Q: The target is dihydroneopterin aldolase: MPTDAQNACFEAGIKFGSLYHQFAGTPVSPESADSLARAIEESIANQPYCEAVRVTIRRDELEAALEDATADYTELTGRFLDVEMDIEYEGTAVQTKMEMEDGYPLMKLVSVEE

The starting design is an antibody Fv, numbered sequentially along each chain: VH: QVQLQESGPGLVAPSQSLSITCTVSGFPLTRHHFNWVRQPPGKGLEWLGMIKGETYKKYNSALKSRLSISKDNSKSQVFLKMNSLHTDDTARYYCARTKRWTLRYWGQGTTVTVSS VL: DIVLTQSPASLSASVGETVTITCRASGNHFSSTAWYQQKQGKSPQLLVYYADRKADGVPSRFSGSGSGTQYSLKINSLQPDDFGSYYCQHKYGLYTFGGGTKLEIK

Modelled complex:
Amino acid sequence: MPTDAQNACFEAGIKFGSLYHQFAGTPVSPESADSLARAIEESIANQPYCEAVRVTIRRDELEAALEDATADYTELTGRFLDVEMDIEYEGTAVQTKMEMEDGYPLMKLVSVEE
Amino acid sequence: QVQLQESGPGLVAPSQSLSITCTVSGFPLTRHHFNWVRQPPGKGLEWLGMIKGETYKKYNSALKSRLSISKDNSKSQVFLKMNSLHTDDTARYYCARTKRWTLRYWGQGTTVTVSS
Amino acid sequence: DIVLTQSPASLSASVGETVTITCRASGNHFSSTAWYQQKQGKSPQLLVYYADRKADGVPSRFSGSGSGTQYSLKINSLQPDDFGSYYCQHKYGLYTFGGGTKLEIK
């Protein structure tokens, strides 16, 4: 039988997969970054087992990506995202984060509380 | 409009038990987390515990053996019970609702004095 | 358990000055920090959540910052209404408050 901690970690993976794949590719600019981040937060925070989610779209990385571009926007990718999420399943809390490692938006467990 | 209002005994003797009621309006209890926080006179805030849904409860580690949090959904009430009172338990007691890792909505608090 | 060390414990300042209050966590890599204002005889009121997000209705002169174990609340151009006590708070399994900062008019 899976433990509550194993199920909480599984739910964390589901929520990160949902967050990334629903919003990757969305047009974003330095001006729209904060409103998009809040929309992502509200979308994910309403889902079961999600207790809190903080999304930051990195304006410095957006500005760097647009430095030589002809457009005022780019597509949202993991390069621009920092995400922190708290998942709670049957009393077990899991704190998680997403950050870029070696070109991959790696989703990590920060802590598992039983 | 969300409102939380605490009511308690005011004065309690040492070694007895404290019971405080938080009456909630504007939201159903089952969809939110409720917290208890106390503040001794002239001192800072101390988180006591939380209730989420029907079964999930957490307590301040130092006080866990003396605390009990419960609720009655039909009355929209959250309860705090503390056993084996000391004079150091004299404080203003607040209930508060959680949002985004914070205590977003606070009651006005009720003062409890533990004295012989 | 996380220990929050808030400093200074008290601070005197004049209207129009800028002040900074700090909060250090003993551990935590999660941006769960909140800041509360408590005026004499009143309940605490949320100012900042997620370390740097202002709550609705909070004046622009308040700002939060920080990450990891170090967090700050900055109040630009102090107004008479800003005097009172300030608390930081983290959530790491449990909720923890800092010891508070009493901000007094000079």

How does it sit?

A: It lies across a sheet rich in acidic residues. Heavy-chain His33 and Lys52 meet target Glu51, while Tyr56 and Trp101 reach target Glu88 and Asp86. Light-chain Phe30 and Tyr92 flank target Gln95, and light-chain Tyr50, Asp52 and Arg53 line the strand around target Arg54. All structures and binding changes here are computed, not measured.

Q: The first trial is light-chain Phe30→Glu. The ring rests on target Glu84, Met85 and Gln95. Would predicted binding be unaffected?

A: No, it would drop sharply, with no reliable pose. Losing the ring and putting an acid beside target Glu84 probably both hurt.

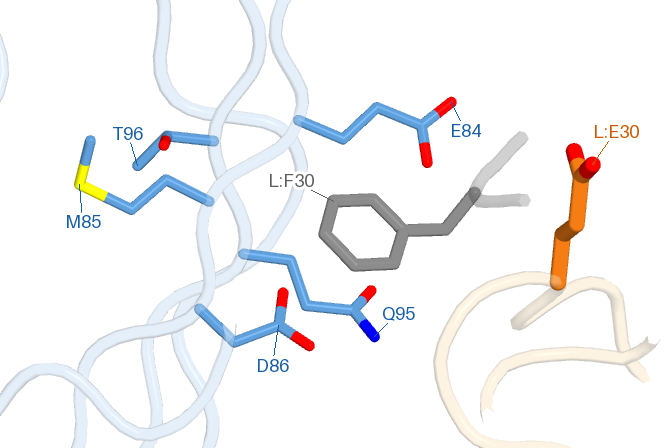
Light-chain Phe30→Glu near target Glu84, Met85 and Gln95, with the old side chain gray, the new one orange and target residues blue. Here and below, any dashes link polar atoms that lie close in one sampled model; the discussion ignores those that don't recur across predictions.

Q: Next come light-chain Phe30→Leu, Asp52→Ser, Arg53→Lys and Gly93→Ala. Besides Phe30's packing, Asp52 pairs with target Arg54, Arg53 pairs with target Glu41, and Gly93 grazes target Glu113. What is the predicted consequence?

A: Greatly reduced binding, and no trustworthy pose. Serine cannot keep Asp52's salt bridge, but the four replacements cannot be judged separately.

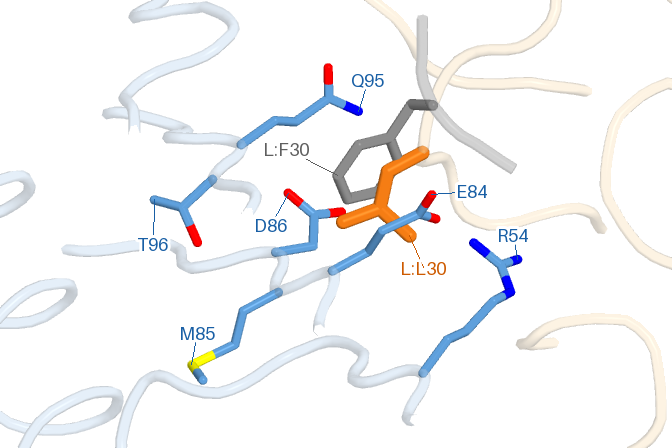
Light-chain Phe30→Leu near target Arg54, Glu84 and Gln95.

Q: Heavy-chain Arg100 only brushes target Glu42. Is Arg100→Gln a predicted gain in affinity?

A: No, predicted affinity falls steeply and the pose becomes uncertain. So faint a contact does not explain this, though the positive charge may help near an acidic surface.

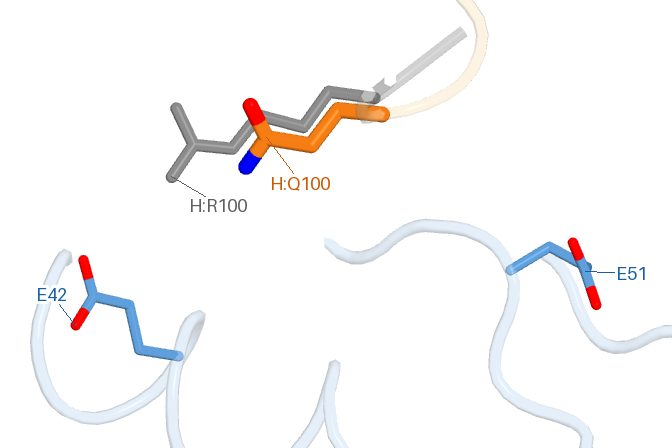
Heavy-chain Arg100→Gln, laid onto the earlier pose, near target Glu42 and Glu51.

Q: Take heavy-chain Arg100→His with light-chain Tyr50→Asn, Tyr92→Phe and Leu94→Ser. Tyr50 packs and hydrogen-bonds along target Val53 and Arg54, and Tyr92 touches target Gln95 and Ser111. Arg100 and Leu94 only skim the target. Would modelled binding stay the same?

A: No, it would fall a long way, without a dependable pose. Losing Tyr50's ring or Arg100's charge could contribute, but neither is isolated here.

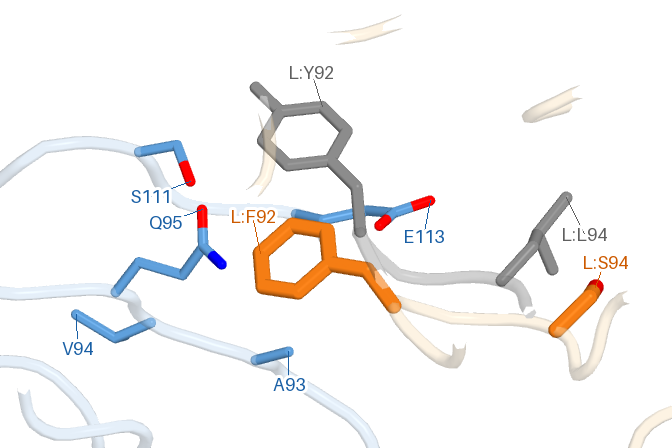
Light-chain Tyr92→Phe and Leu94→Ser near target Gln95, Ser111 and Glu113.

Q: Heavy-chain Tyr56 hydrogen-bonds to target Glu88 and lies against it and Gly91. What is expected of Tyr56→Val?

A: Much weaker predicted binding, with no clear placement. Valine has no hydroxyl and is probably too short to cover that patch.

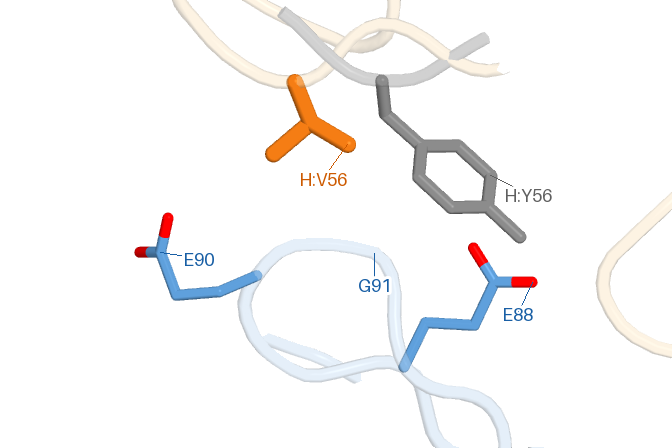
Heavy-chain Tyr56→Val near target Glu88, Glu90 and Gly91.

Q: Does light-chain Phe30→Leu alone, against target Glu84, Met85 and Gln95, improve computed affinity?

A: No, computed affinity is far lower and no pose is convincing. Leucine is also hydrophobic, so the ring's broad, flat shape seems to matter. The starting design remains the running best.

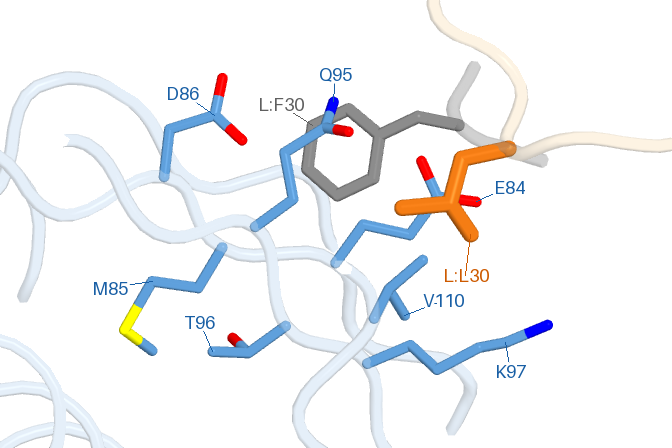
Light-chain Phe30→Leu near target Glu84, Met85 and Gln95.

Q: Consider heavy-chain Phe34→Val and Trp101→Leu with light-chain Ser32→Arg and Gly93→Arg. Trp101 contacts target Ala52, Arg54 and Asp86, hydrogen-bonding to the last. Gly93 grazes target Glu113, and the others make no lasting contact. Would predicted binding be unchanged?

A: No, it would rise, and all four replacements enter the running best. Arg32 forms salt bridges with target Glu84 and Asp86, while Leu101 still packs against target Ala52 and Asp86. Val34 stays out of contact and Arg93 hardly touches. Heavy-chain His33 switches its hydrogen bond from target Glu51 to Glu88. The new salt bridges are a plausible cause, though no variant isolates them.

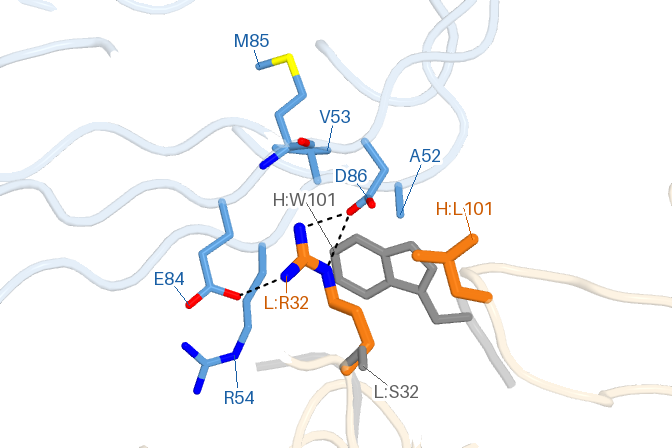
Heavy-chain Trp101→Leu and light-chain Ser32→Arg near target Ala52, Glu84 and Asp86.

Q: In this running best, heavy-chain Lys58 pairs with target Glu113. How does Lys58→Tyr affect predicted binding?

A: It reduces it. Tyr58 hydrogen-bonds to target Glu88, while heavy-chain His33 and Tyr56 lose their bonds to that residue and find other partners. Giving up a salt bridge and displacing these neighbours probably costs more than the new bond returns.

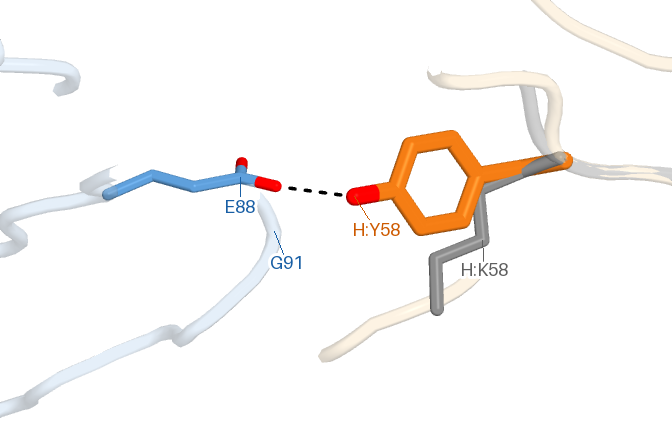
Heavy-chain Lys58→Tyr, with the old binder laid onto the new pose, near target Glu88 and Gly91.

Q: Now light-chain Phe30→Leu, Ser31→Pro, Arg32→Lys and Tyr50→Asn. Phe30 covers target Glu84, Gln95, Lys97 and Val110, Ser31 brushes Glu84, Arg32 bridges Glu84 and Asp86, and Tyr50 follows target residues 52 to 54. Is this a predicted gain?

A: No, it is a large predicted loss, with no credible pose. Phe30→Leu was damaging alone earlier and may be again, but the others' shares are unknown.

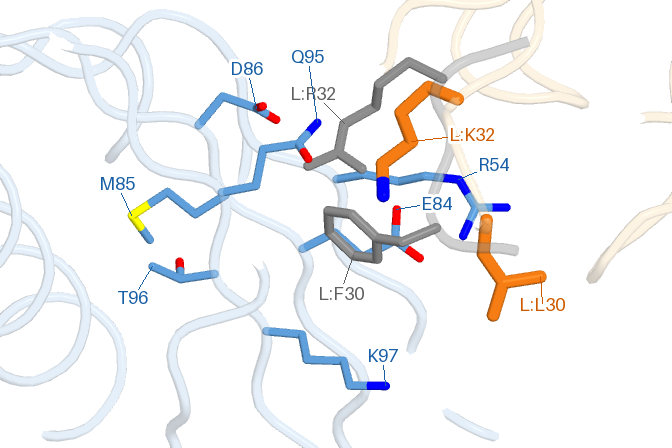
Light-chain Phe30→Leu and Arg32→Lys, laid onto the earlier pose, near target Glu84, Asp86 and Gln95.

Q: Another trial combines heavy-chain Lys58→Tyr with light-chain Phe30→Ile, Lys91→Ile and Tyr92→Asn. Lys58 and Phe30 sit as before, Lys91 has no stable partner, and Tyr92 lightly touches target Gln95 and Ser111. Would modelled binding hold level?

A: No, it would drop. Tyr58 again bonds to target Glu88 and Asn92 bonds to target Glu113, but neither isoleucine makes steady contact. Heavy-chain Lys52 also loses its salt bridge to target Glu51. Lys58→Tyr hurt alone, so it may account for much of this.

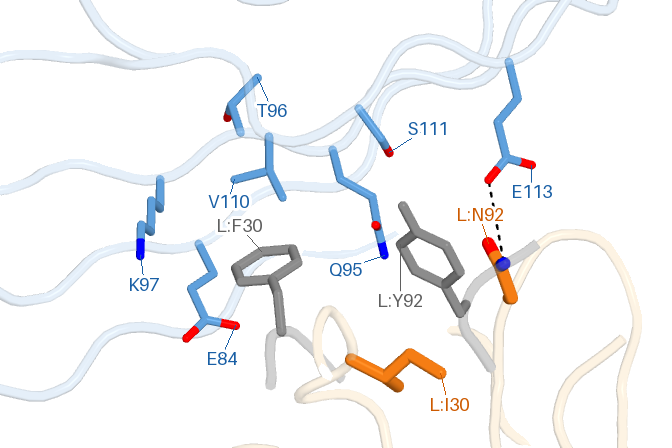
Light-chain Phe30→Ile and Tyr92→Asn near target Glu84, Gln95 and Glu113.

Q: Light-chain Arg93 just reaches target Glu113. What does Arg93→Asp do to predicted binding?

A: It leaves it essentially unaltered, and the running best stands. Asp93 makes no lasting contact. Heavy-chain Lys58 loses its salt bridge to target Glu113, while heavy-chain Arg100 gains one to target Glu42. Since reversing the charge matters so little, Arg93 probably contributes little.

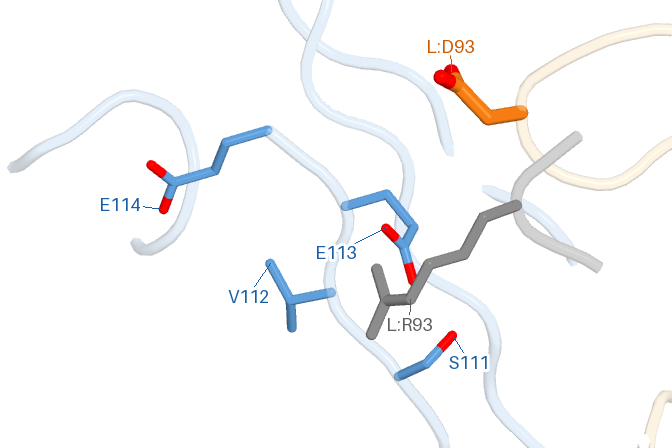
Light-chain Arg93→Asp near target Ser111, Glu113 and Glu114.

Q: Next are heavy-chain Tyr56→Glu, Arg100→Gln and Leu101→Arg, plus light-chain Lys54→Leu. Tyr56 meets target Glu88 and Gly91, Arg100 skims target Glu42, Glu51 and Ala52, Leu101 rests on target Ala52 and Asp86, and Lys54 has no regular contact. Does computed affinity improve?

A: No, computed affinity falls greatly and the pose is unresolved. Glu56 might repel target Glu88, and Arg100→Gln was costly alone, but blame cannot be divided.

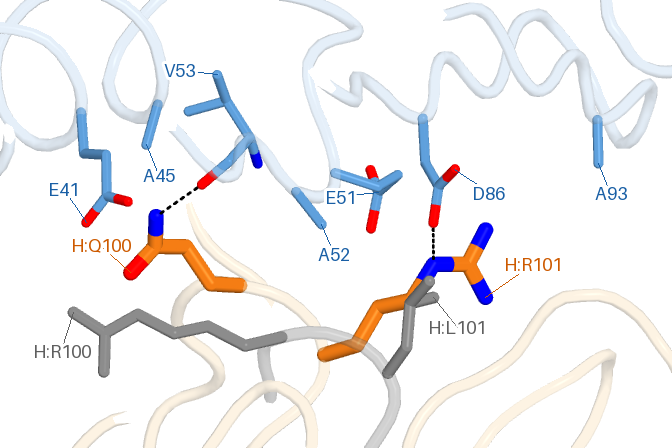
Heavy-chain Leu101→Arg and Arg100→Gln near target Glu51, Ala52 and Asp86.

Q: Would heavy-chain Leu101→Lys alone, against target Ala52 and Asp86, leave predicted binding unaffected?

A: No, it would plunge, leaving no reliable pose. Despite the nearby acid, this site seems to favor nonpolar packing, which tryptophan and leucine both supply.

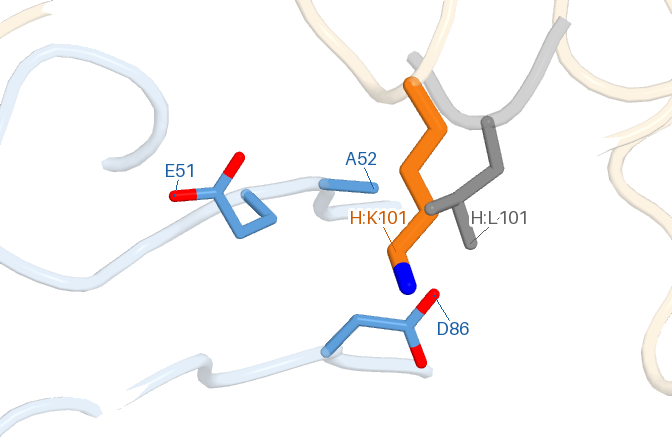
Heavy-chain Leu101→Lys near target Glu51, Ala52 and Asp86.

Q: Light-chain Arg93 still only grazes target Glu113. What is the predicted effect of Arg93→Trp?

A: Greatly enhanced binding, making this the running best. Trp93 spreads over target Ala93, Val94, Gln95, Ser111, Val112 and Glu113. Light-chain Ser31 gains backbone hydrogen bonds to target Arg54 and Glu84, although heavy-chain Tyr56 loses its bond to target Glu88. The large ring probably covers surface that arginine and aspartate left unused.

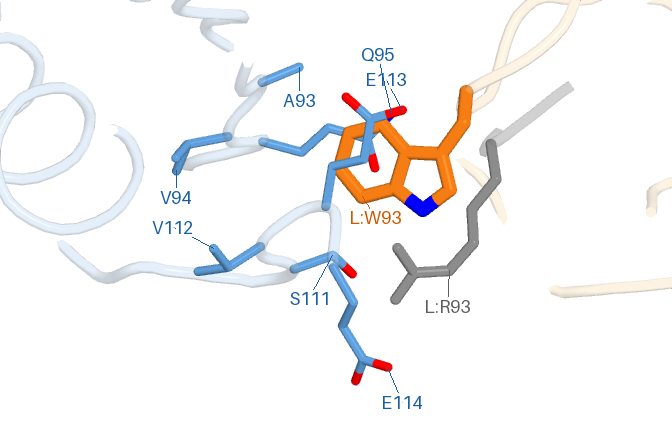
Light-chain Arg93→Trp near target Ala93, Gln95, Ser111 and Glu113.

Q: Take heavy-chain Lys58→Tyr with light-chain Phe30→Gln, Tyr92→Leu and Trp93→Arg. Lys58 pairs with target Glu113, Phe30 covers target Glu84, Gln95, Thr96 and Val110, Tyr92 touches target Gln95 and bonds to Ser111, and Trp93 lies across its patch. Is affinity predicted to rise?

A: No, it is predicted to fall sharply. Tyr58 bonds to target Glu88 again. Gln30 bonds to the backbone of target Thr96 but leaves Gln95, and Leu92 loses target Ser111. Arg93 reaches target Gly91, Glu113 and Glu114 but abandons most of the patch. Undoing the tryptophan's gain is probably a major cause.

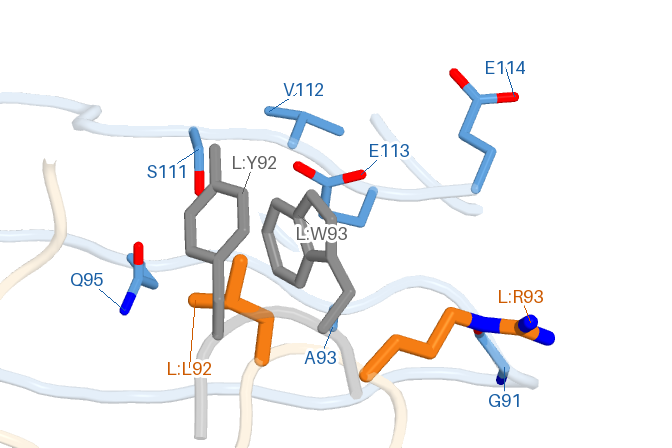
Light-chain Trp93→Arg and Tyr92→Leu near target Gly91, Gln95, Ser111 and Glu113.

Q: Which design is best overall?

A: The one carrying heavy-chain Phe34→Val and Trp101→Leu with light-chain Ser32→Arg and Gly93→Trp. It has a confidently modelled interface and is predicted to bind far better than the start: VH: QVQLQESGPGLVAPSQSLSITCTVSGFPLTRHHVNWVRQPPGKGLEWLGMIKGETYKKYNSALKSRLSISKDNSKSQVFLKMNSLHTDDTARYYCARTKRLTLRYWGQGTTVTVSS VL: DIVLTQSPASLSASVGETVTITCRASGNHFSRTAWYQQKQGKSPQLLVYYADRKADGVPSRFSGSGSGTQYSLKINSLQPDDFGSYYCQHKYWLYTFGGGTKLEIK

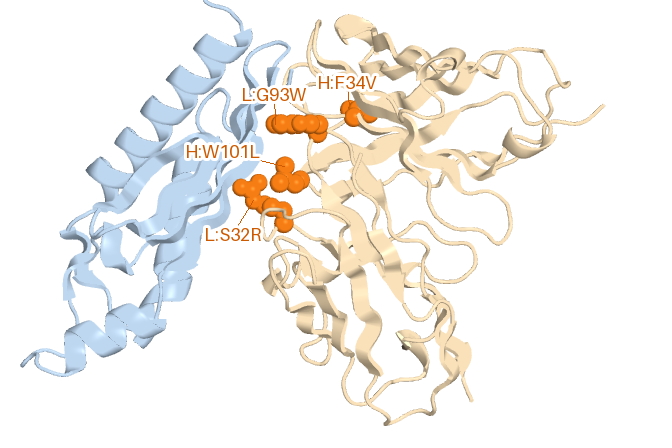
The final complex, with the target pale blue, the binder pale orange and side chains that differ from the start as orange spheres.

Q: What does this target want from a binder?

A: The predictions favor broad aromatic rings on its sheet: tryptophan at light-chain 93, phenylalanine at light-chain 30 and tyrosine at heavy-chain 56. They favor keeping heavy-chain Lys58 near target Glu113, heavy-chain Arg100 despite its faint contacts, and a nonpolar residue at heavy-chain 101. Light-chain Arg32 suits target Glu84 and Asp86, and light-chain Tyr50, Asp52, Arg53 and Tyr92 make consistent contacts, though none of these was changed alone. The predictions disfavor shrinking the rings, placing an acid beside target Glu84, or putting a positive charge at heavy-chain 101 merely because an acid is near.